A binder for this site has to cover exposed aromatic and aliphatic side chains while getting along with the arginines, lysines and glutamates around them. Burying the greasy patch pays, but burying an unpartnered charge costs. The target is a rubrerythrin diiron-binding domain-containing protein from Nitrospirota, and the binder is a 63-residue miniprotein.

Target sequence: MLTGKEDIVRAITEALALEKGTREFYQFAASKVKDKSAKDIFSVLRDMEERHMRYLDFLYLAVSEERDLLGYKDFSSSVTATHIESGVSARDAMKLFEEQEIKTAKDALKVAFRIEGQAHGLYMKLAETAADPEVTVIFEEMVAQELKHVEYLKDLEKMVK

Starting binder: NNEDDEDLSPEEVEEILEKFKGKKYEDLSDEEFIMLERALRYIIKNGSIKDVIIVLRRLGIFF

In silico complex, binder last:
Amino acid sequence: MLTGKEDIVRAITEALALEKGTREFYQFAASKVKDKSAKDIFSVLRDMEERHMRYLDFLYLAVSEERDLLGYKDFSSSVTATHIESGVSARDAMKLFEEQEIKTAKDALKVAFRIEGQAHGLYMKLAETAADPEVTVIFEEMVAQELKHVEYLKDLEKMVK
Amino acid sequence: NNEDDEDLSPEEVEEILEKFKGKKYEDLSDEEFIMLERALRYIIKNGSIKDVIIVLRRLGIFF
């Protein structure tokens, strides 16, 4: 049975892997679209996922016994990401994205809304099924952060009429 | 330059946290990261991961 910090570290690592995969997906998406507005939307979302990765680095640092801050500024660089935060594999997400015609900001918003909505659902499920109350708190924080992404997209949608 | 600060006081932690309000992640120096790390370690040692999360939200560095 894992106790104390081990479950917390595992949860932080899981969230970080999902955020990293999603950052990589948005970078990939930004590189594939020609429309400037669509590219900018994906780039902003990539940067938002980057900030989540930095946030999780600090959570890890807070619970970790590691003292070499300069060597661990980017804990996330050591984490392998295979899935995006919607729960699908990063490879499948990229393959499906290449099959779509993304020509406008509206097209980009549709993709982003689907991913961010599924991310909200995934983190809610992870929080709901966590056995450790401290792990629940971590996933509940991720739910709150993903809702801010949805609010950003809603604000953009108002501007893209 | 006080070298005996391995055990921060609650007042010292609050002083450190106040220095970071309004700062952005990308603008932090290595020295500032070390100070923040020490404050967060104090908080987890005397509380829980929830207390760390509340503090990080309060600072707004990542959001």
């Amino acid at each position: 049975m894992l106790t104390g910090k081990e479950d917390i570290v595992r949860a932080i690592t899981e969230a970080l892997a999902l955020e990293k995969g999603t950052r990589e997906f948005y970078q990939f998406a930004a590189s594939k679209v020609k429309d400037k507005s669509a590219k900018d939307i994906f780039s902003v979302l990539r940067d938002m996922e980057e900030r989540h990765m930095r946030y999780l680095d600090f959570l890890y640092l807070a619970v970790s016994e590691e003292r070499d801050l300069l060597g661990y500024k980017d804990f996330s660089s050591s984490v392998t990401a295979t899935h995006i935060e919607s729960g699908v594999s990063a490879r499948d997400a990229m393959k499906l994205f290449e099959e779509q015609e993304i020509k406008t900001a509206k097209d980009a918003l549709k993709v982003a809304f689907r991913i961010e909505g599924q991310a909200h659902g995934l983190y809610m499920k992870l929080a709901e099924t966590a056995a450790d109350p401290e792990v629940t708190v971590i996933f509940e924080e991720m739910v709150a952060q993903e809702l801010k992404h949805v609010e950003y997209l809603k604000d953009l949608e108002k501007m893209v009429k | 330059n006080n070298e005996d600060d391995e055990d921060l006081s609650p007042e010292e932690v609050e002083e450190i946290l106040e220095k970071f309000k309004g700062k952005k992640y990308e603008d932090l120096s290595d020295e500032e990261f070390i100070m923040l790390e020490r404050a967060l370690r104090y908080i987890i040692k005397n509380g829980s991961i929830k207390d760390v999360i509340i503090v990080l939200r309060r600072l707004g560095i990542f959001f």

Everything said here about structure and binding comes from computational prediction, not measurement. Each design mutates the template, meaning the best binder so far.

## Design 1: Y25E and F63M

The binder's loop residue Tyr25 rests on the target's Arg54 and Phe58, and its terminal Phe63 on the target's Tyr55 and Gln145. Swapping in Y25E and F63M is predicted to leave an equally good binder, so the template stays.

Glu25 gives up Phe58 but forms a salt bridge with Arg54, while Met63 only grazes the target's Arg51 and Lys148. The charge pair may offset the lost aromatic packing.

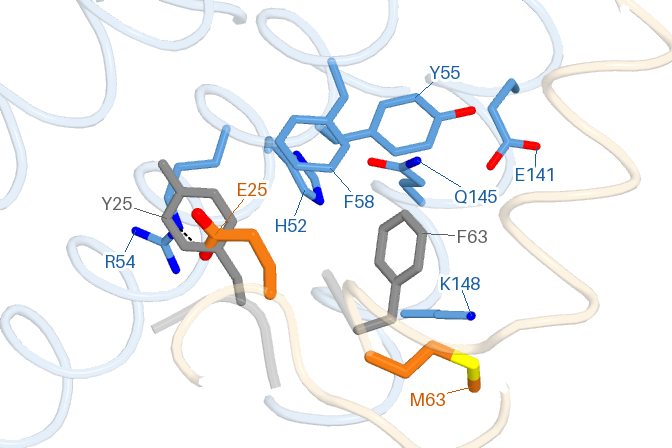
Y25E and F63M near target Arg54, Tyr55, Phe58 and Gln145, with old side chains gray, new ones orange and target residues blue. Dashes in these pictures mark polar contacts in a single prediction; the text follows the consensus of the predictions, so the two can differ.

## Design 2: K50R and F62I

Lys50, on the binder's fourth helix, touches the target's Val137, and its loop residue Phe62 lies against the target's Arg54, Tyr55 and Phe58. With K50R and F62I, the binder outperforms the template in prediction and takes its place.

Arg50 keeps the Val137 contact, while Ile62 stays on Tyr55 and shifts toward the target's Glu141 and Gln145. Binder Asp5 gains a salt bridge to target Arg67, and binder Glu26 loses one to target Arg51. The smaller, branched isoleucine may let the tail settle better, though either mutation could be responsible.

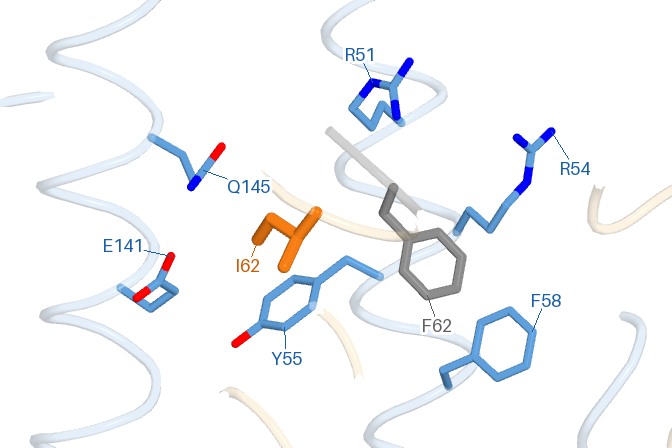
F62I among target Arg54, Tyr55, Phe58, Glu141 and Gln145.

## Design 3: E26Y

The binder's loop residue Glu26 now just brushes the target's Arg54. Should the binder carry E26Y, its predicted affinity falls, so the template stands.

Tyr26 lies against the target's Arg51, but binder Arg41 and Val52 both lose hold of target Ala62. A gain at the rim seems to come at the expense of central packing.

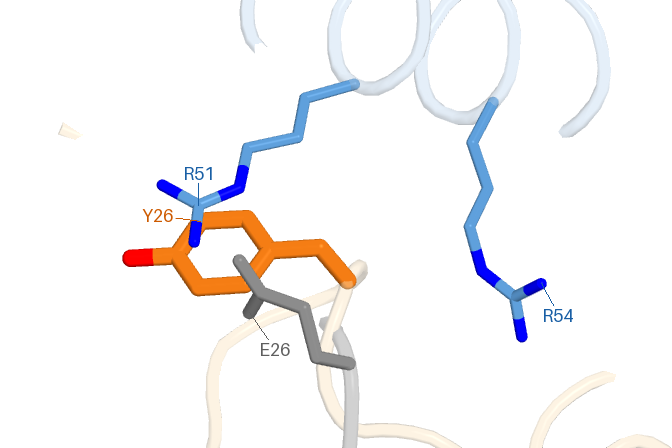
E26Y beside target Arg51 and Arg54, with the old binder laid onto the new pose.

## Design 4: L40F and R41M

On the binder's third helix, Leu40 sits against the target's Phe58 and Ala62. Its neighbor Arg41 also touches Ala62 and hydrogen-bonds to the target backbone at Leu61, Ser64 and Glu66. With L40F and R41M, modelled binding suffers badly, and both are dropped.

No reliable bound arrangement emerges. Methionine cannot supply those hydrogen bonds and phenylalanine may crowd the interface, but their effects cannot be separated here.

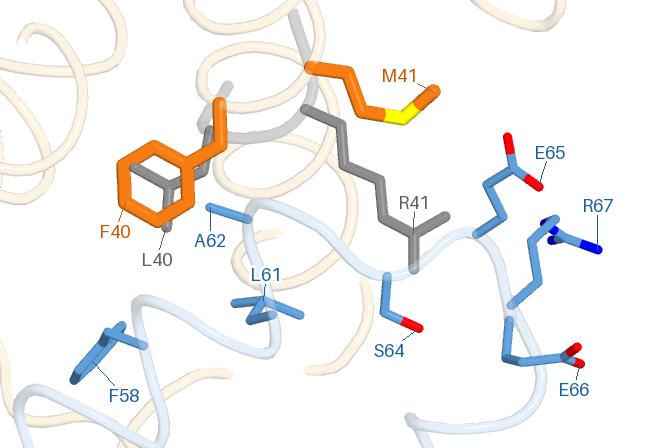
L40F and R41M near target Phe58, Leu61, Ala62, Ser64 and Glu66.

## Design 5: D5Q and I61Y

Asp5, on the binder's first helix, pairs with the target's Arg67, and its loop residue Ile61 nestles against the target's Arg54, Tyr55 and Phe58. Introducing D5Q and I61Y is expected to make a weaker binder, and neither is kept.

Gln5 finds no lasting partner, and Tyr61 retains only Phe58. The long, flat ring may fit this nook less well than isoleucine, although the lost salt bridge could also contribute.

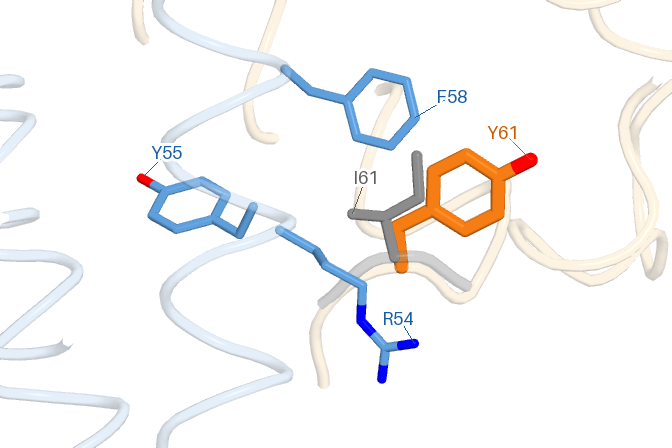
I61Y against target Arg54, Tyr55 and Phe58.

## Design 6: D30W and F63Y

Asp30, on the binder's third helix, forms a salt bridge with the target's Lys73. Binder Phe63 now leans on target Arg51, its backbone hydrogen-bonded to target Gln145. The design with D30W and F63Y is predicted to underperform the template, which remains.

Trp30 meets the target's Tyr72, and Tyr63 lies along its Arg51 and Lys148. These ring contacts apparently fail to repay the lost polar ones.

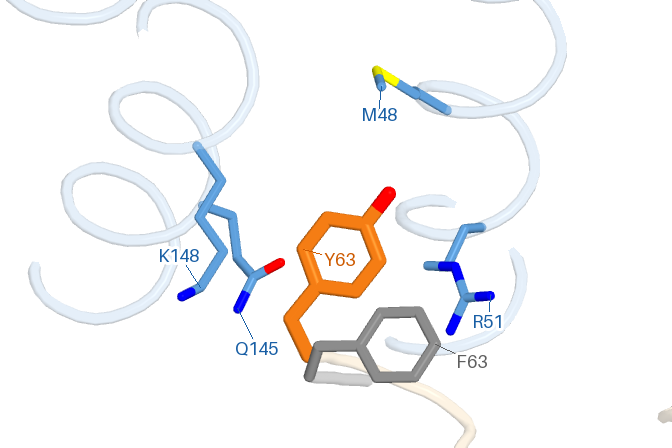
F63Y near target Arg51, Gln145 and Lys148.

## Design 7: E26R and V52I

Binder Glu26 has only its faint contact with target Arg54, while Val52, on the fourth helix, fits against the target's Leu59 and Ala62. If the binder carries E26R and V52I, its computed affinity holds steady, and the template is unchanged.

Arg26 pairs with the target's Glu50 but sits near the like-charged Arg54, effects that may cancel. Ile52 keeps the valine's partners, suggesting room for an extra carbon.

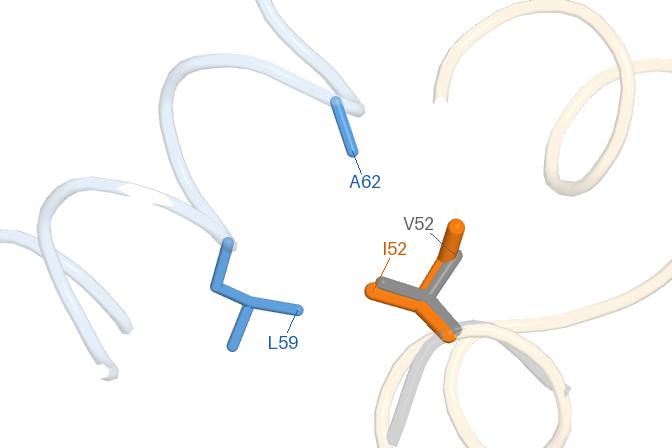
V52I against target Leu59 and Ala62.

## Design 8: D5K and F33K

Binder Asp5 pairs with target Arg67, and Phe33, on the third helix, touches the target's Phe58, Tyr72 and Lys73. With D5K and F33K, predicted binding suffers, and the pair is discarded.

Neither lysine makes a stable contact. Both bring positive charge to positions that faced basic target residues, and losing the ring probably leaves Phe58 less well covered.

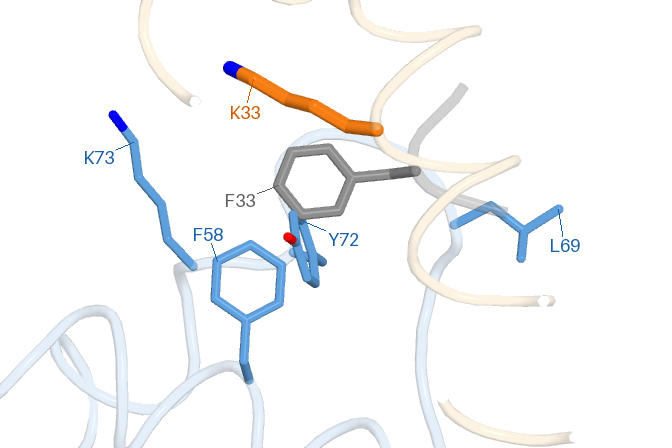
F33K near target Phe58, Leu69, Tyr72 and Lys73.

## Design 9: D30N and L40F

Binder Asp30 pairs with target Lys73, and binder Leu40 contacts target Phe58 and Ala62. Swapping in D30N and L40F leaves a weaker binder in the model, so the template holds.

Neutral Asn30 only skims the target's Leu70 and Lys73. Phe40 keeps the leucine's partners, but binder Arg41 loses its Ala62 contact and its hydrogen bond to target Leu61. The ring may be nudging its neighbor aside, though the missing charge at position 30 is also a suspect.

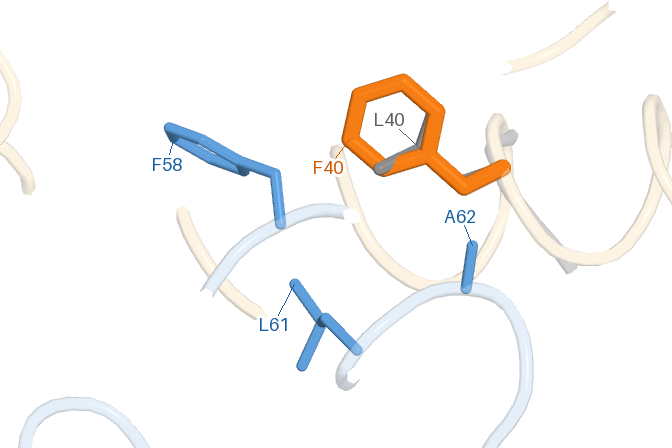
L40F beside target Phe58, Leu61 and Ala62.

## Design 10: I53K and F63E

Ile53, on the binder's fourth helix, packs against the target's Tyr55 and Glu141, while binder Phe63 meets target Arg51 and Gln145. With I53K and F63E, the binder is predicted to fall far short of the template and is set aside.

The model cannot place it with confidence. Lysine near Glu141 and glutamate near Arg51 look complementary, but position 53 lies in the packed center, where stripping water from a charge is probably costly.

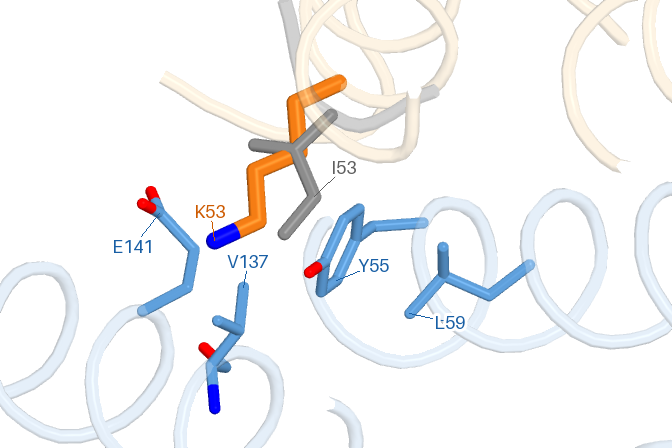
I53K near target Tyr55, Leu59, Val137 and Glu141, with the variant laid onto the earlier design's pose.

## Design 11: D5S and I53L

Here the binder's Asp5, partner of target Arg67, changes along with its Ile53, which touches target Tyr55 and Glu141. Should the binder carry D5S and I53L, its expected affinity drops steeply, and neither goes forward.

Ser5 has no consistent contact, while Leu53 keeps both partners and adds the target's Leu59. These contacts do not explain so large a loss. Shape may matter, since leucine branches farther from the backbone than isoleucine.

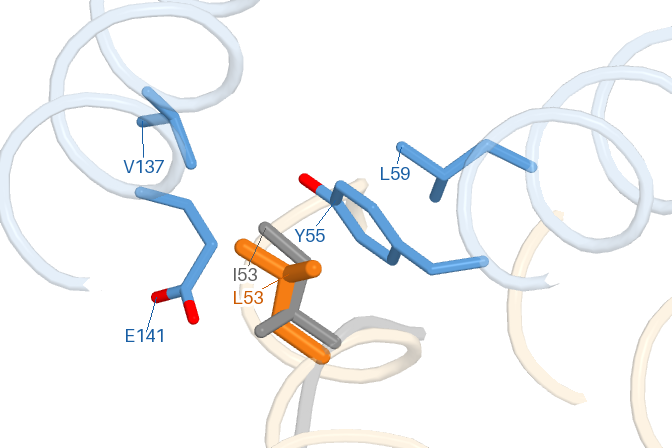
I53L among target Tyr55, Leu59, Val137 and Glu141.

## Design 12: R41K

Binder Arg41 touches target Ala62 and hydrogen-bonds to the backbone of target Leu61, Ser64 and Glu66, but lies close to the target's positive Arg67. With R41K, modelled binding improves, and this becomes the template.

Lys41 keeps Ala62 and the bonds to Ser64 and Glu66, without the close approach to Arg67. Its compact amine probably caps the end of the target helix with less repulsion. Binder Asp5 loses its salt bridge here, so that pair appears dispensable.

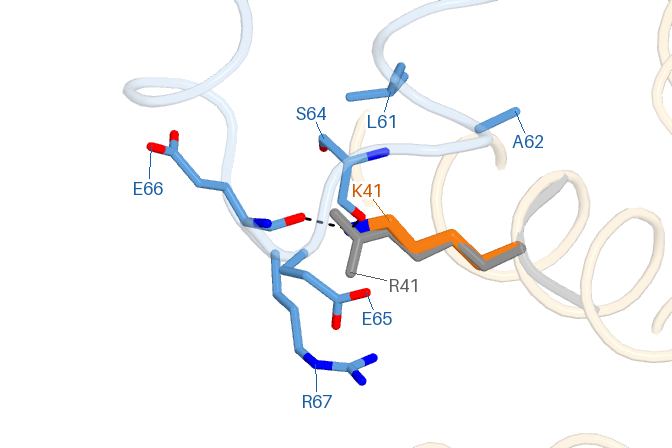
R41K near target Leu61, Ala62, Ser64, Glu66 and Arg67.

## Design 13: I44F and F63Q

Ile44, on the binder's third helix, touches just the target's Val63, and binder Phe63 still meets target Arg51 and Gln145. Introducing I44F and F63Q is predicted to give a stronger binder, and both join the template.

Phe44 spans the target's Ile8, Ala62 and Val63. Gln63 keeps the backbone bond to Gln145 and rests on the target's Lys148, while binder Lys41 gains a hydrogen bond to target Leu61. Fuller coverage of a hydrophobic patch is a plausible cause, although the mutations arrive together.

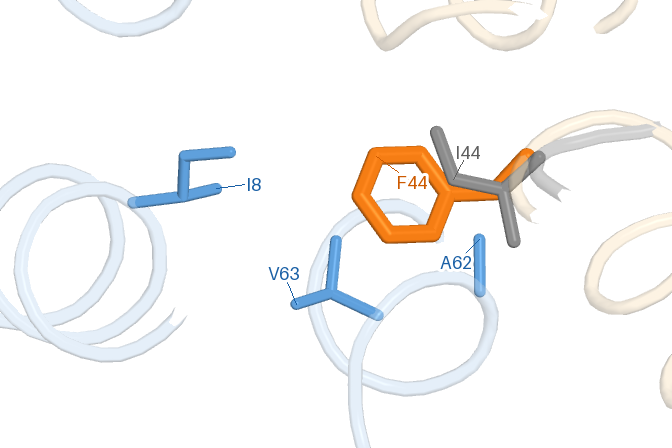
I44F against target Ile8, Ala62 and Val63.

## Design 14: Y25Q

Binder Tyr25 still lies on the target's Arg54 and Phe58. With Y25Q, the binder performs like the template in prediction and does not replace it.

Gln25 retains Phe58 alone. Together with the earlier glutamate, this suggests that the position does not need an aromatic ring.

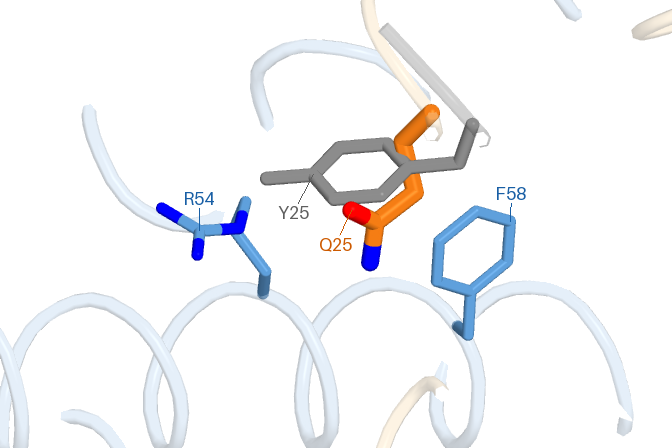
Y25Q beside target Arg54 and Phe58.

## Design 15: N2K and Q63Y

Asn2, on the binder's first helix, hardly reaches the target's Glu65, and binder Gln63 meets target Gln145 and Lys148. If the binder carries N2K and Q63Y, its computed affinity holds steady, so the template stays.

Lys2 finds no regular partner, and Tyr63 lies along the target's Arg51 and Lys148. Both chain ends seem forgiving, which hints that D30W caused the loss in design 6.

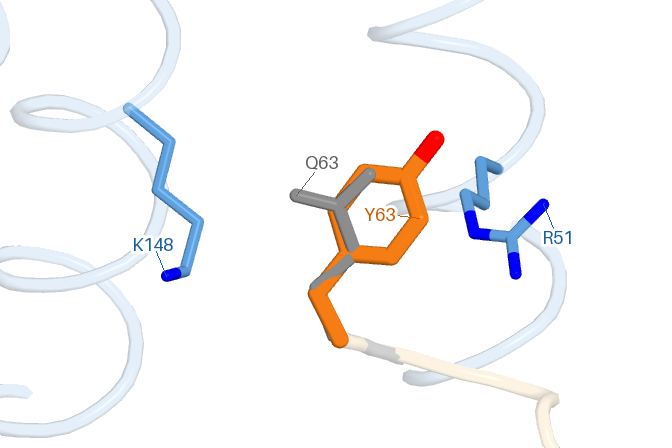
Q63Y beside target Arg51 and Lys148.

## Design 16: L28W and E37A

Neither the binder's loop residue Leu28 nor its third-helix Glu37 has a persistent target contact in the template. With L28W and E37A, predicted binding is essentially unaffected, and neither is adopted.

Trp28 reaches the target's Phe58 and Ala37 its Leu69, while binder Asp30 and Ile34 touch target Leu70. Extra contact along this edge apparently adds little.

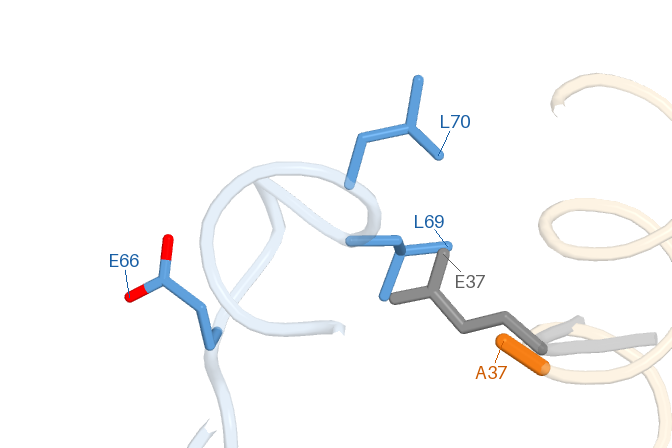
E37A near target Glu66, Leu69 and Leu70.

## Design 17: I53V and I54E

Binder Ile53 packs against target Tyr55 and Glu141, whereas the adjacent Ile54 makes no steady contact with the target. Swapping in I53V and I54E is expected to leave an equally good binder, and the template remains.

Val53 keeps both partners, and Glu54 stays off the interface. Valine shares isoleucine's branching at the first side-chain carbon, which may be why it is tolerated where the leucine and lysine designs fared poorly.

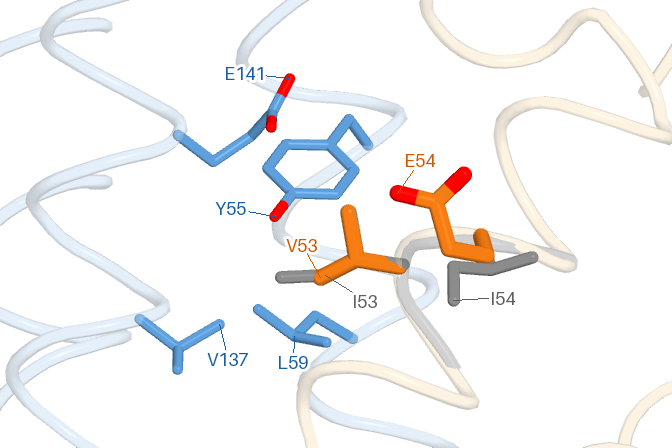
I53V and I54E near target Tyr55, Leu59, Val137 and Glu141.

## Design 18: L40V and I49E

Binder Leu40 contacts target Phe58 and Ala62. Ile49, on the binder's fourth helix, sits among the target's Leu59, Glu134, Val137 and Ile138, with a backbone hydrogen bond to Glu134. With L40V and I49E, the binder is predicted to underperform the template by a wide margin and is dropped.

No dependable complex is found. Glutamate would put a charge in a greasy pocket beside another acid, and the shorter valine may leave a gap. Either could be decisive.

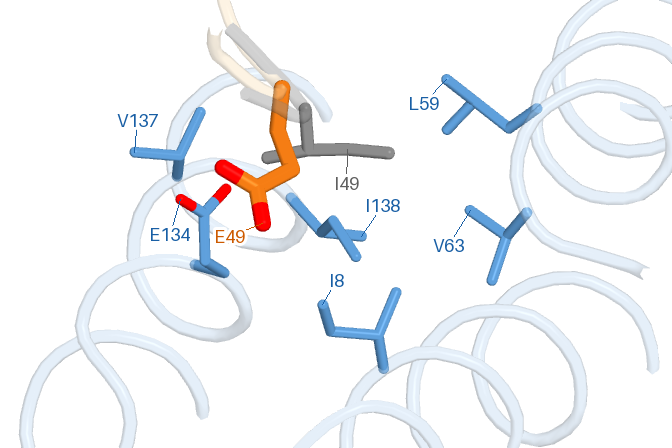
I49E near target Leu59, Glu134, Val137 and Ile138, with the variant laid onto the earlier design's pose.

## What the target asks of a binder

Design 13 is the best overall, carrying R41K, I44F, K50R, F62I and F63Q. It is predicted to bind far better than the starting binder, with a confidently modelled interface.

Final binder: NNEDDEDLSPEEVEEILEKFKGKKYEDLSDEEFIMLERALKYIFKNGSIRDVIIVLRRLGIIQ

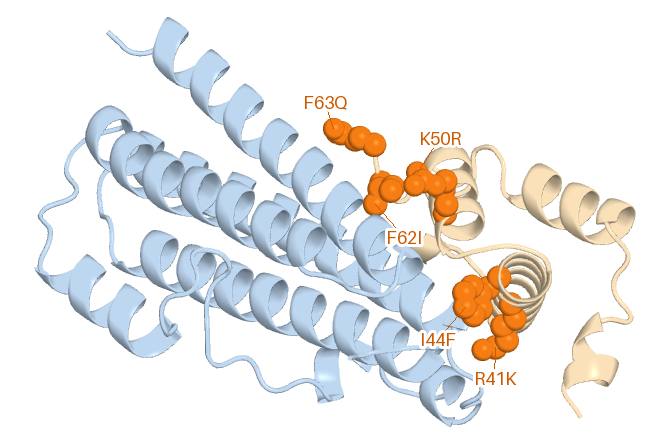
The final complex, with the target pale blue, the binder pale orange and side chains that differ from the start as orange spheres.

The predictions favor a closely fitted hydrophobic center. Binder Phe33, Leu36, Leu40, Leu56 and Ile61 surround the target's Phe58, while Ile49 and Val52 cover its Leu59. Isoleucine or valine suits binder positions 52 and 53, isoleucine suits 62 against target Tyr55, and phenylalanine suits 44 over target Ile8, Ala62 and Val63.

Around that center, the favored design uses Lys41 to hydrogen-bond to the target backbone and Arg57 to pair with target Glu141. Binder Asp30 seems worth keeping, while positions 25 and 63 accept several kinds of side chain.

The predictions argue against charges at binder positions 33, 49 and 53, leucine at 53, resizing Leu40, and tyrosine at 26 or 61. Except for E26Y, those warnings come from paired mutations, so individual blame remains uncertain.